# Side-chain replacements in a minibinder against a Hymenobacter DUF4142 protein

The starting design is a 63-residue minibinder that lays its first two helices against a helical surface of its target, a DUF4142 domain-containing protein from Hymenobacter. All structures and outcomes here come from computation, and no affinity has been measured.

Target sequence: MKHFLLLLTAGLFTASAAFAQQTPPASRPRTTTTSKTTTTSKTTASVERDLRDFSDWVNAKLDQAEVSVRREMPRITAEYDRQSKRLDQAVDSLSVEGKREYATQKKRYANWSARQDSLNKAARRPETVQQSQRRLLGEDVVISRARATELPDLYFRLVETMRTERKNWTQTDWSAASAVLTNLNARYEQLRDQLPLEERLRIRSLQGEFRTLEKARDVKDVMNE

Starting binder: PPLTEAEKQQIFESVRETLKIVRRFNPDLTREQVKQIIQVFADEYPDNPGYYDYLLARLPLIM

On binder helix 1, Glu7, Gln10, Ile11 and Ser14 cover a patch formed by target Leu197 and Leu201. Further along, binder Thr18 hydrogen-bonds to target Ser205, while binder Phe25 and the loop residue Asn26 reach target Leu213. Helix 2 runs back past target Thr212 and Gly208, bringing binder Glu44 up to a group of target arginines.

Each step makes one or more replacements in the parent, meaning the best binder so far, and is compared with it.

## Thr18 to Gln and Asn26 to Asp

Replacing Thr18 with Gln and Asn26 with Asp sends computed binding sharply down. In the parent, Thr18 on helix 1 hydrogen-bonds to target Ser205, and Asn26 rests against target Leu213. The variant cannot be placed reliably on the target. Glutamine may be too long to keep the hydrogen bond, or aspartate may be unwelcome beside a leucine, but this step cannot separate the two.

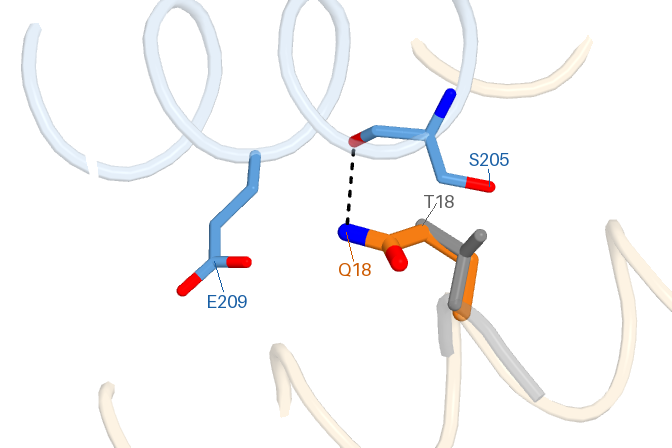
Thr18 to Gln near target Ser205 and Glu209, with the old side chain gray, the new one orange and target residues blue. Throughout, dashed lines are the polar contacts of just the one model drawn; the text follows the consensus of the predictions, so the two can differ.

## Ile37 to Lys

With Ile37 to Lys, predicted binding is greatly reduced. The isoleucine sits on helix 2 against target Thr212, whereas the lysine variant has no dependable bound structure. A likely cost is that a charged group must shed water to enter a place previously filled by hydrocarbon.

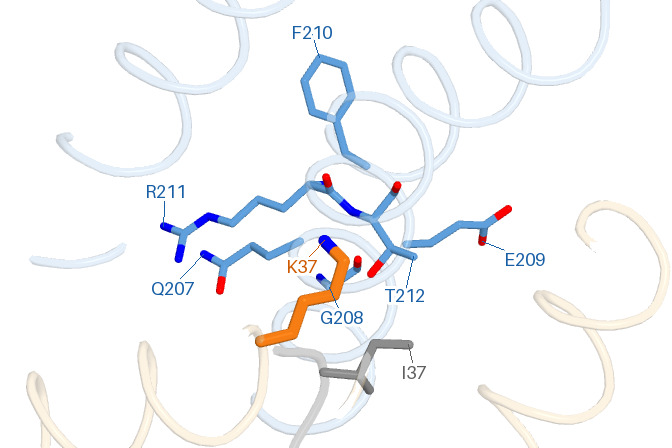
Ile37 to Lys, overlaid on the parent's pose, near target Gly208, Arg211 and Thr212.

## Glu44 to Gln

Glu44 to Gln lowers computed binding by a large margin. From helix 2, the glutamate forms salt bridges with target Arg192, Arg200 and Arg204, and a hydrogen bond with target Tyr188. The variant's placement is uncertain. Since glutamine has nearly the same shape but is neutral, the missing negative charge is the probable cause.

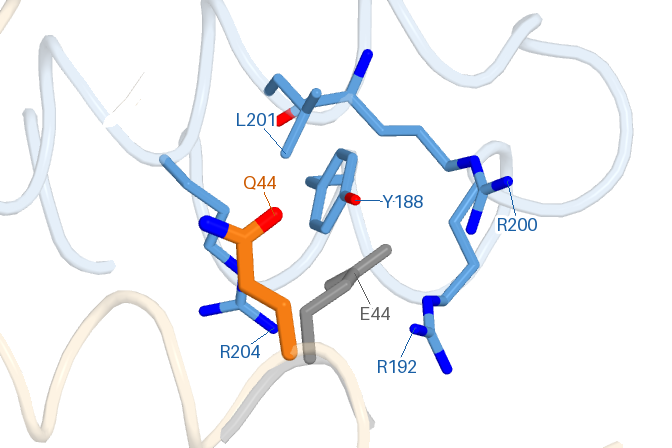
Glu44 to Gln, overlaid on the parent's pose, among target Tyr188, Arg192, Arg200 and Arg204.

## Asn26 to Asp and Phe41 to Leu

When Asn26 to Asp is paired with Phe41 to Leu, predicted binding is much reduced. The parent's Phe41, on helix 2, spans target Leu201, Arg204 and Ser205, and its Asn26 touches target Leu213. No trustworthy arrangement emerges for the variant. Leucine may fill the ring's space poorly, but Asp26 was also present in the first step and could account for both losses.

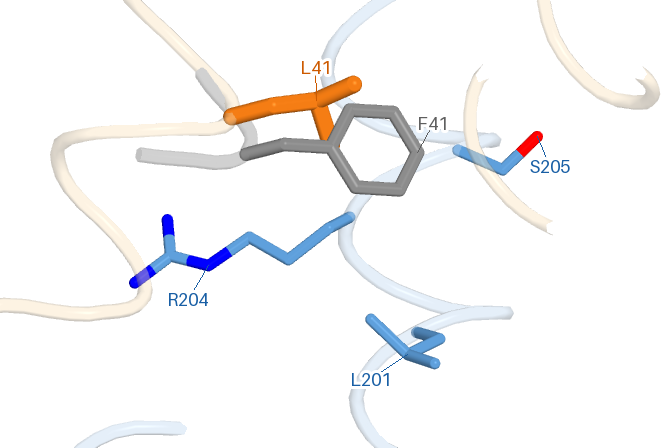
Phe41 to Leu, overlaid on the parent's pose, beside target Leu201, Arg204 and Ser205.

## Glu7 to Gly

Computed binding goes down steeply with Glu7 to Gly. Early in helix 1, the glutamate leans on target Leu197, while glycine makes no lasting contact. Even a charged side chain has methylene groups that can cover a nonpolar neighbour. Glycine lacks these and also tends to loosen helices, so either effect may contribute.

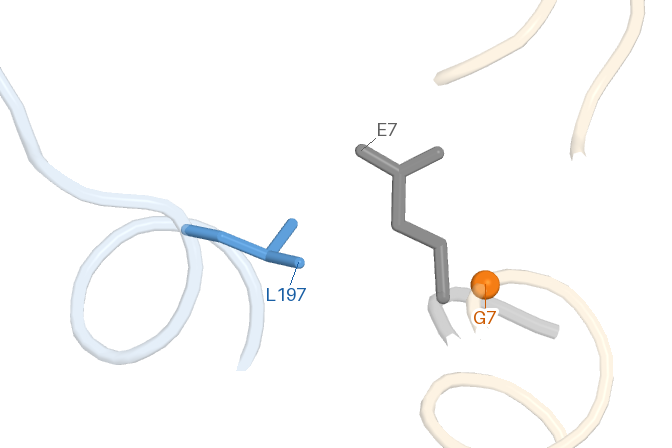
Glu7 to Gly beside target Leu197.

## Asn26 to Leu

Changing Asn26 to Leu greatly improves predicted binding. From the loop after helix 1, asparagine reaches only target Leu213. Leucine contacts target Thr212, Leu213 and Ala216, although binder Val22 gives up its contact with Thr212. This patch is rich in methyl groups, and leucine probably covers it without the cost of burying a polar amide. The Leu26 variant becomes the parent.

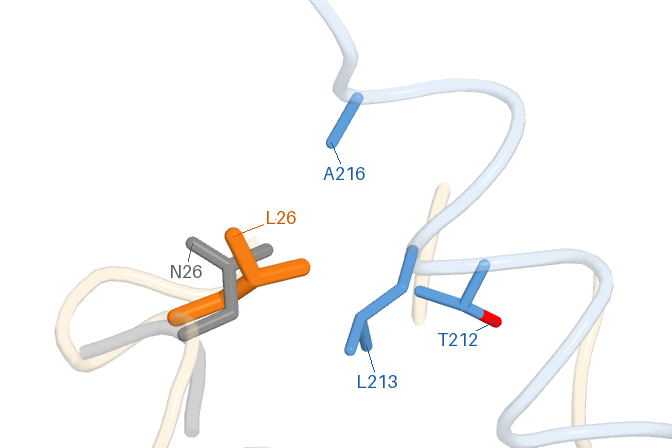
Asn26 to Leu against target Thr212, Leu213 and Ala216.

## Ile21 to Gln and Leu26 to Thr

Together, Ile21 to Gln and Leu26 to Thr bring computed binding far down. On helix 1, Ile21 only grazes target Arg163 and Glu209, and Gln21 settles against Arg163. Thr26 keeps target Leu213 but loses Thr212 and Ala216, while binder Val22 regains target Thr212. Reduced coverage at position 26 would fit the previous step, though a contribution from Gln21 cannot be excluded.

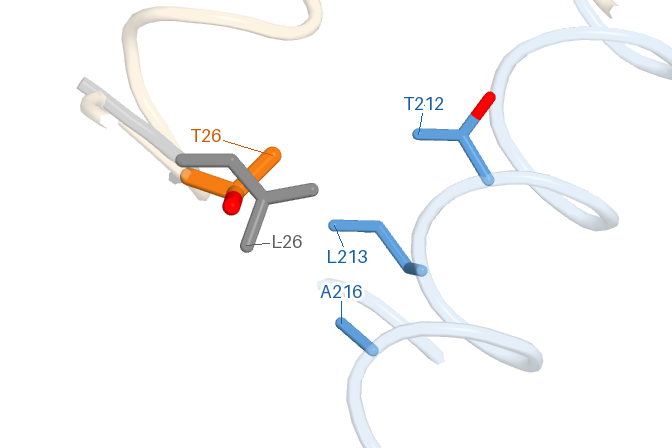
Leu26 to Thr beside target Thr212, Leu213 and Ala216.

## Ile37 to Tyr

Ile37 to Tyr leaves predicted binding strongly reduced. The tyrosine trades isoleucine's contact with target Thr212 for one with Gly208, and hydrogen-bonds to target Ser205. Meanwhile binder Thr18 loses its own bond to that serine, and binder Gln10 and Ser14 part from target Leu197 and Leu201, respectively. The ring appears to disturb the seating of helix 1. Taken with the lysine result, this suggests that position 37 needs a compact nonpolar side chain.

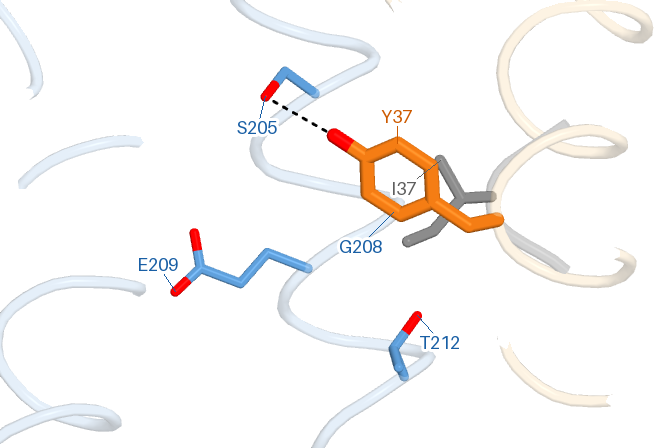
Ile37 to Tyr, with the parent overlaid on the new pose, near target Ser205, Gly208, Glu209 and Thr212.

## Gln36 to Asp and Tyr45 to Phe

With Gln36 to Asp and Tyr45 to Phe, computed binding goes up. In the parent, Gln36 on helix 2 lies against target Arg211 and Lys215 and hydrogen-bonds to the Arg211 backbone. Asp36 exchanges these contacts for a salt bridge with Lys215.

In the loop after helix 2, Tyr45 only skims target Leu197, Arg200 and Leu201, whereas Phe45, lacking the hydroxyl, nestles against both leucines. Binder Glu44 also gains packing against target Tyr188. Charge pairing and better nonpolar contact are both plausible contributors, and neither is tested alone. Both replacements join Leu26 in the new parent.

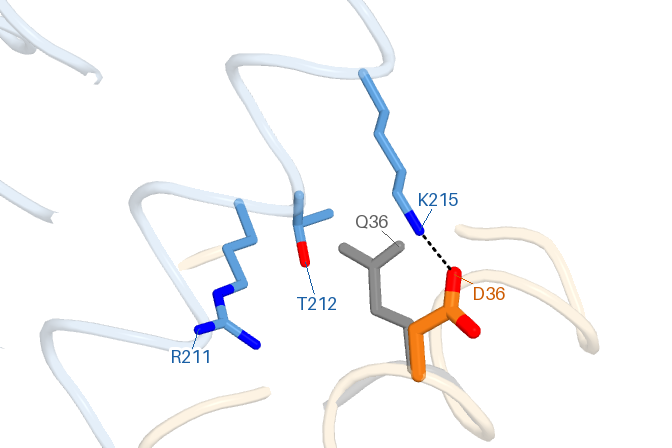
Gln36 to Asp near target Arg211, Thr212 and Lys215.

## Glu44 to Gln in the new parent

Made in this background, Glu44 to Gln again reduces predicted binding severely. The parent's glutamate still bridges target Arg192, Arg200 and Arg204, and the neutral variant has no reliable placement. The gains elsewhere apparently cannot make up for this charge.

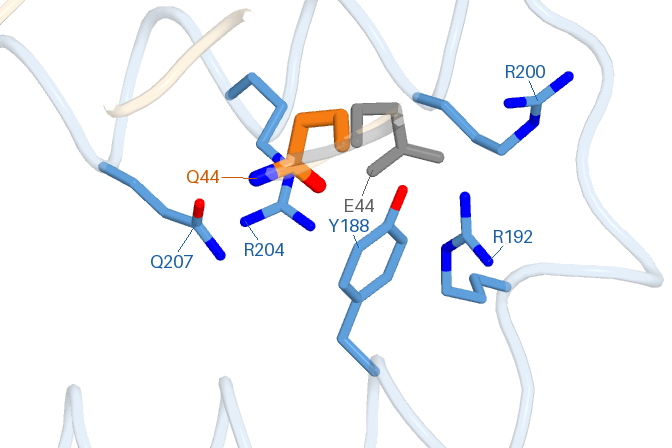
Glu44 to Gln, overlaid on the parent's pose, near target Tyr188, Arg192, Arg200, Arg204 and Gln207.

## Gln33 to Asp

After Gln33 to Asp, predicted binding is essentially unchanged. Either side chain on helix 2 touches target Thr212, and aspartate adds a salt bridge to target Lys215. That lysine already pairs with binder Asp36, so another partner may add little. The parent keeps Gln33.

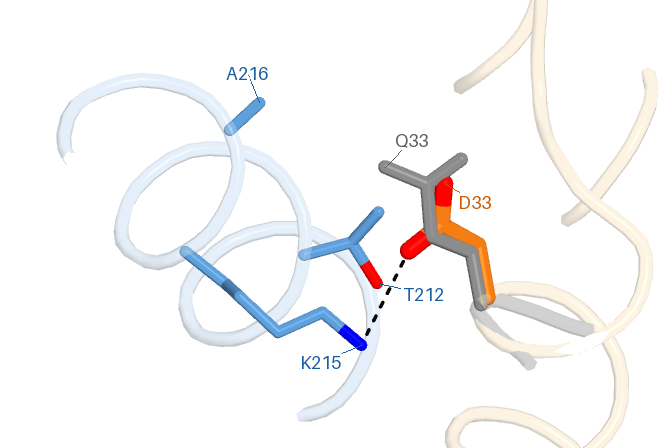
Gln33 to Asp near target Thr212, Lys215 and Ala216.

## Ile21 to Asp and Glu44 to Asp

Computed binding holds about level when Ile21 to Asp accompanies Glu44 to Asp. Though shorter, Asp44 keeps the salt bridges to the target arginines and the hydrogen bond to target Tyr188. Set against the glutamine results, this suggests that charge matters more than length here.

Asp21 replaces a marginal contact with a negative charge near target Glu209. Like charges also meet between binder Asp44 and target Glu189, and between binder Arg24 and target Arg163, with no evident net cost. Neither replacement is carried forward.

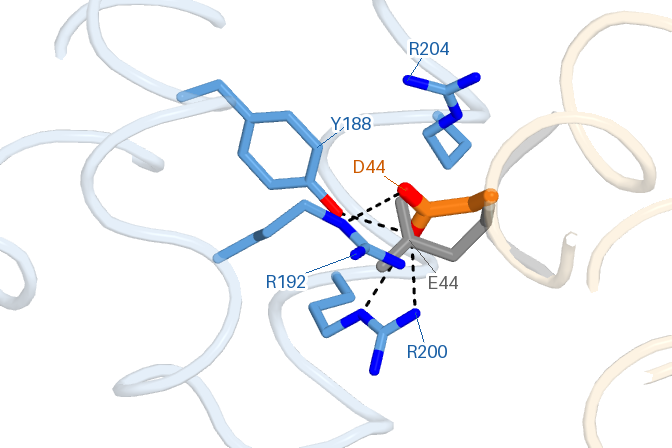
Glu44 to Asp among target Tyr188, Arg192, Arg200 and Arg204.

## Glu7 to Leu and Glu44 to Gln

Combining Glu7 to Leu with Glu44 to Gln drives computed binding far down. In the parent, Glu7 meets target Leu197 and Glu44 engages the target arginines, but the variant's model is too uncertain to assign contacts. Gln44 alone already causes a large loss, so this step says little about leucine at position 7.

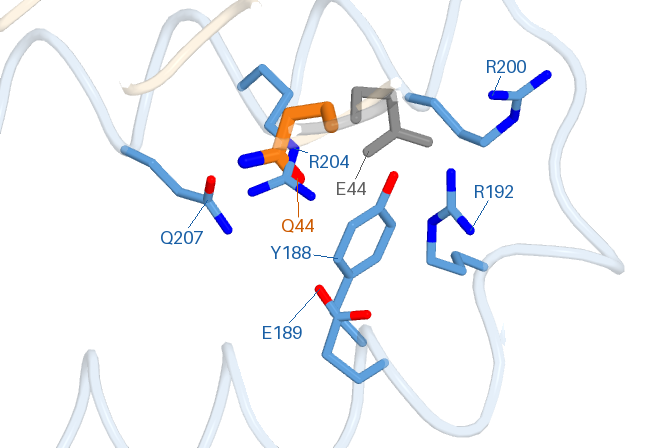
Glu44 to Gln, overlaid on the parent's pose, near target Tyr188, Glu189, Arg192, Arg200 and Arg204.

## Gln33 to Met

Gln33 to Met makes little difference to predicted binding. Methionine retains glutamine's contact with target Thr212 and extends to Ala216, which binder Leu26 already touches. Amide, acid and nonpolar side chains fare alike here, suggesting a permissive position. The parent stays the same.

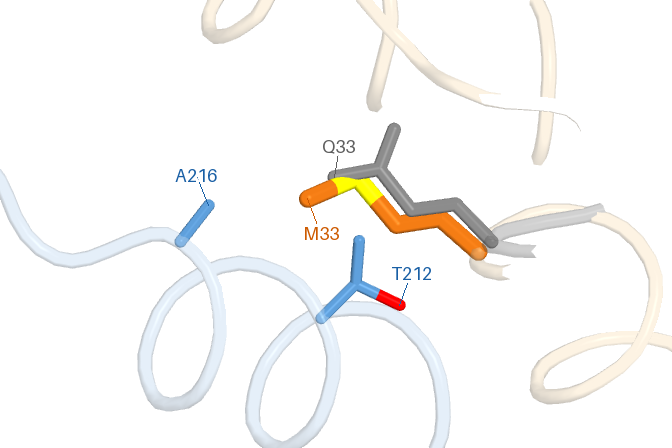
Gln33 to Met beside target Thr212 and Ala216.

## Ser14 to Phe and Phe25 to Asp

Ser14 to Phe and Phe25 to Asp, both on helix 1, leave computed binding roughly where it was. Ser14 touches only target Leu201, while Phe14 also reaches target Glu198 and Arg202. Asp25 gives up the ring's contacts with target Arg163 and Leu213 and forms a salt bridge with target Arg166, but lies near the like charge of target Glu209. Binder Gln10 loses target Leu197, and binder Leu26 loses target Thr212. Gains and losses may cancel, or each replacement may matter little. Neither is kept.

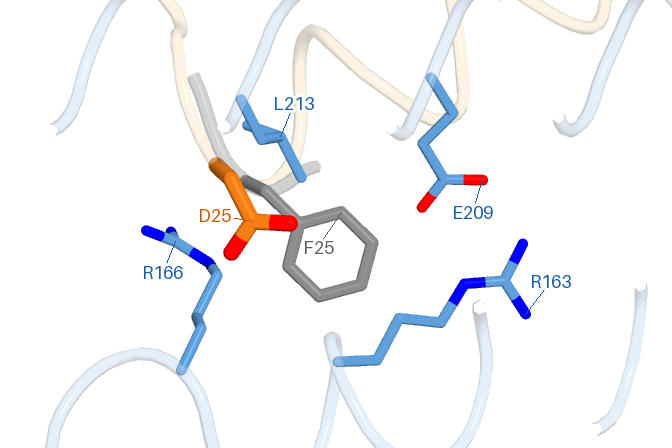
Phe25 to Asp among target Arg163, Arg166, Glu209 and Leu213.

## Val22 to Leu

Predicted binding is about the same with Val22 to Leu. On helix 1, valine contacts target Glu209 and Thr212, and leucine adds Leu213. However, binder Leu26 and Ile37 both lose target Thr212, with Ile37 meeting target Gly208 instead. The extra carbon seems merely to redistribute the packing, and Val22 stays.

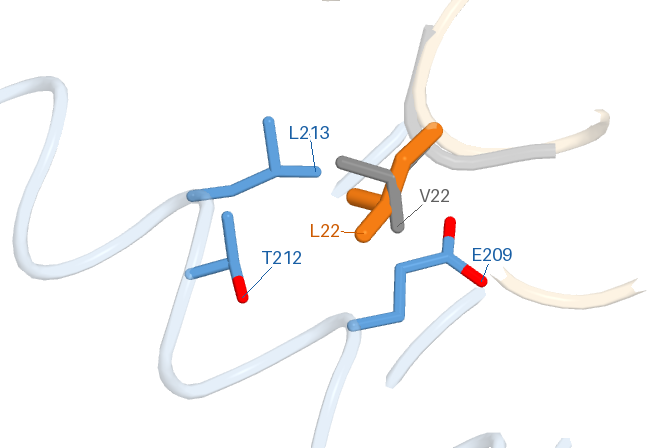
Val22 to Leu against target Glu209, Thr212 and Leu213.

## Val22 to Tyr

Val22 to Tyr takes computed binding down heavily. Tyrosine keeps target Glu209, exchanges Thr212 for Gly208, and hydrogen-bonds to the target backbone at Ser205 and Glu209. Along helix 1, binder Glu7, Gln10 and Phe25 lose target Leu197, Leu201 and Leu213, respectively. The site seems to have room for leucine but not for this ring, whose new bonds come at the expense of the wider fit.

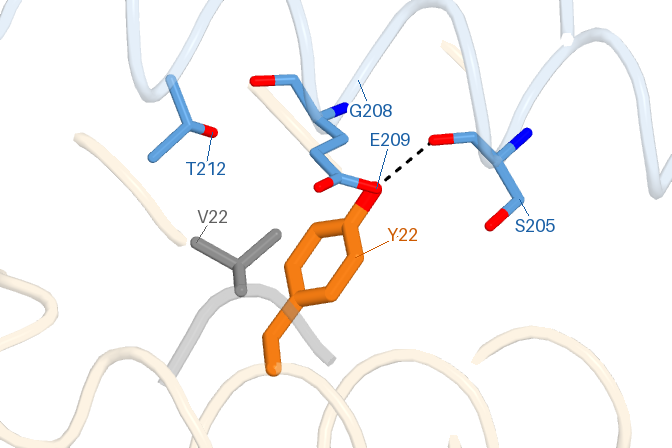
Val22 to Tyr near target Ser205, Gly208, Glu209 and Thr212.

## The resulting design and what the target wants

The best design of the series carries Asn26 to Leu, Gln36 to Asp and Tyr45 to Phe. Its predicted binding is greatly improved over the start, and its interface is modelled with confidence.

Final binder: PPLTEAEKQQIFESVRETLKIVRRFLPDLTREQVKDIIQVFADEFPDNPGYYDYLLARLPLIM

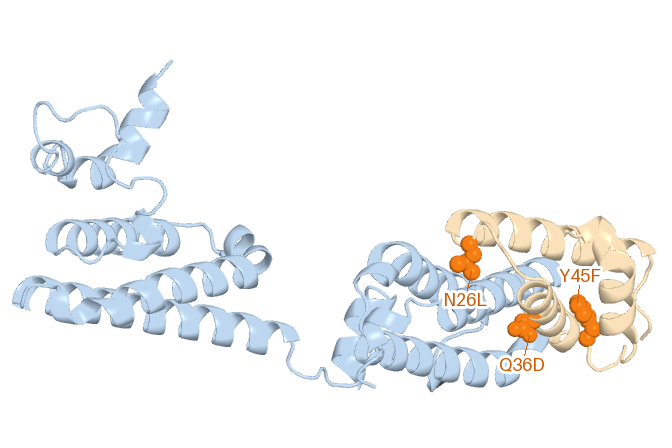
The whole final complex, with the target pale blue, the binder pale orange and side chains that differ from the start as orange spheres.

The predictions favor a negative charge at binder position 44, facing target Arg192, Arg200 and Arg204. Glutamate serves, and aspartate appears tolerated. They also favor leucine at position 26, covering target Thr212, Leu213 and Ala216. Asp36 beside target Lys215 and Phe45 against target Leu197 and Leu201 are favored as a pair.

Between these sites, the models prefer modest aliphatic side chains: valine or leucine at binder position 22 and isoleucine at 37. Binder Thr18 and Phe41 are reasonable to retain beside target Ser205, although neither is varied alone, while position 33 accepts varied chemistry.

The predictions argue against neutralizing position 44, placing glycine at 7 or lysine at 37, and probably against short polar side chains at 26. They also disfavor tyrosine at 22 or 37, where new hydrogen bonds come with lost contacts along helix 1.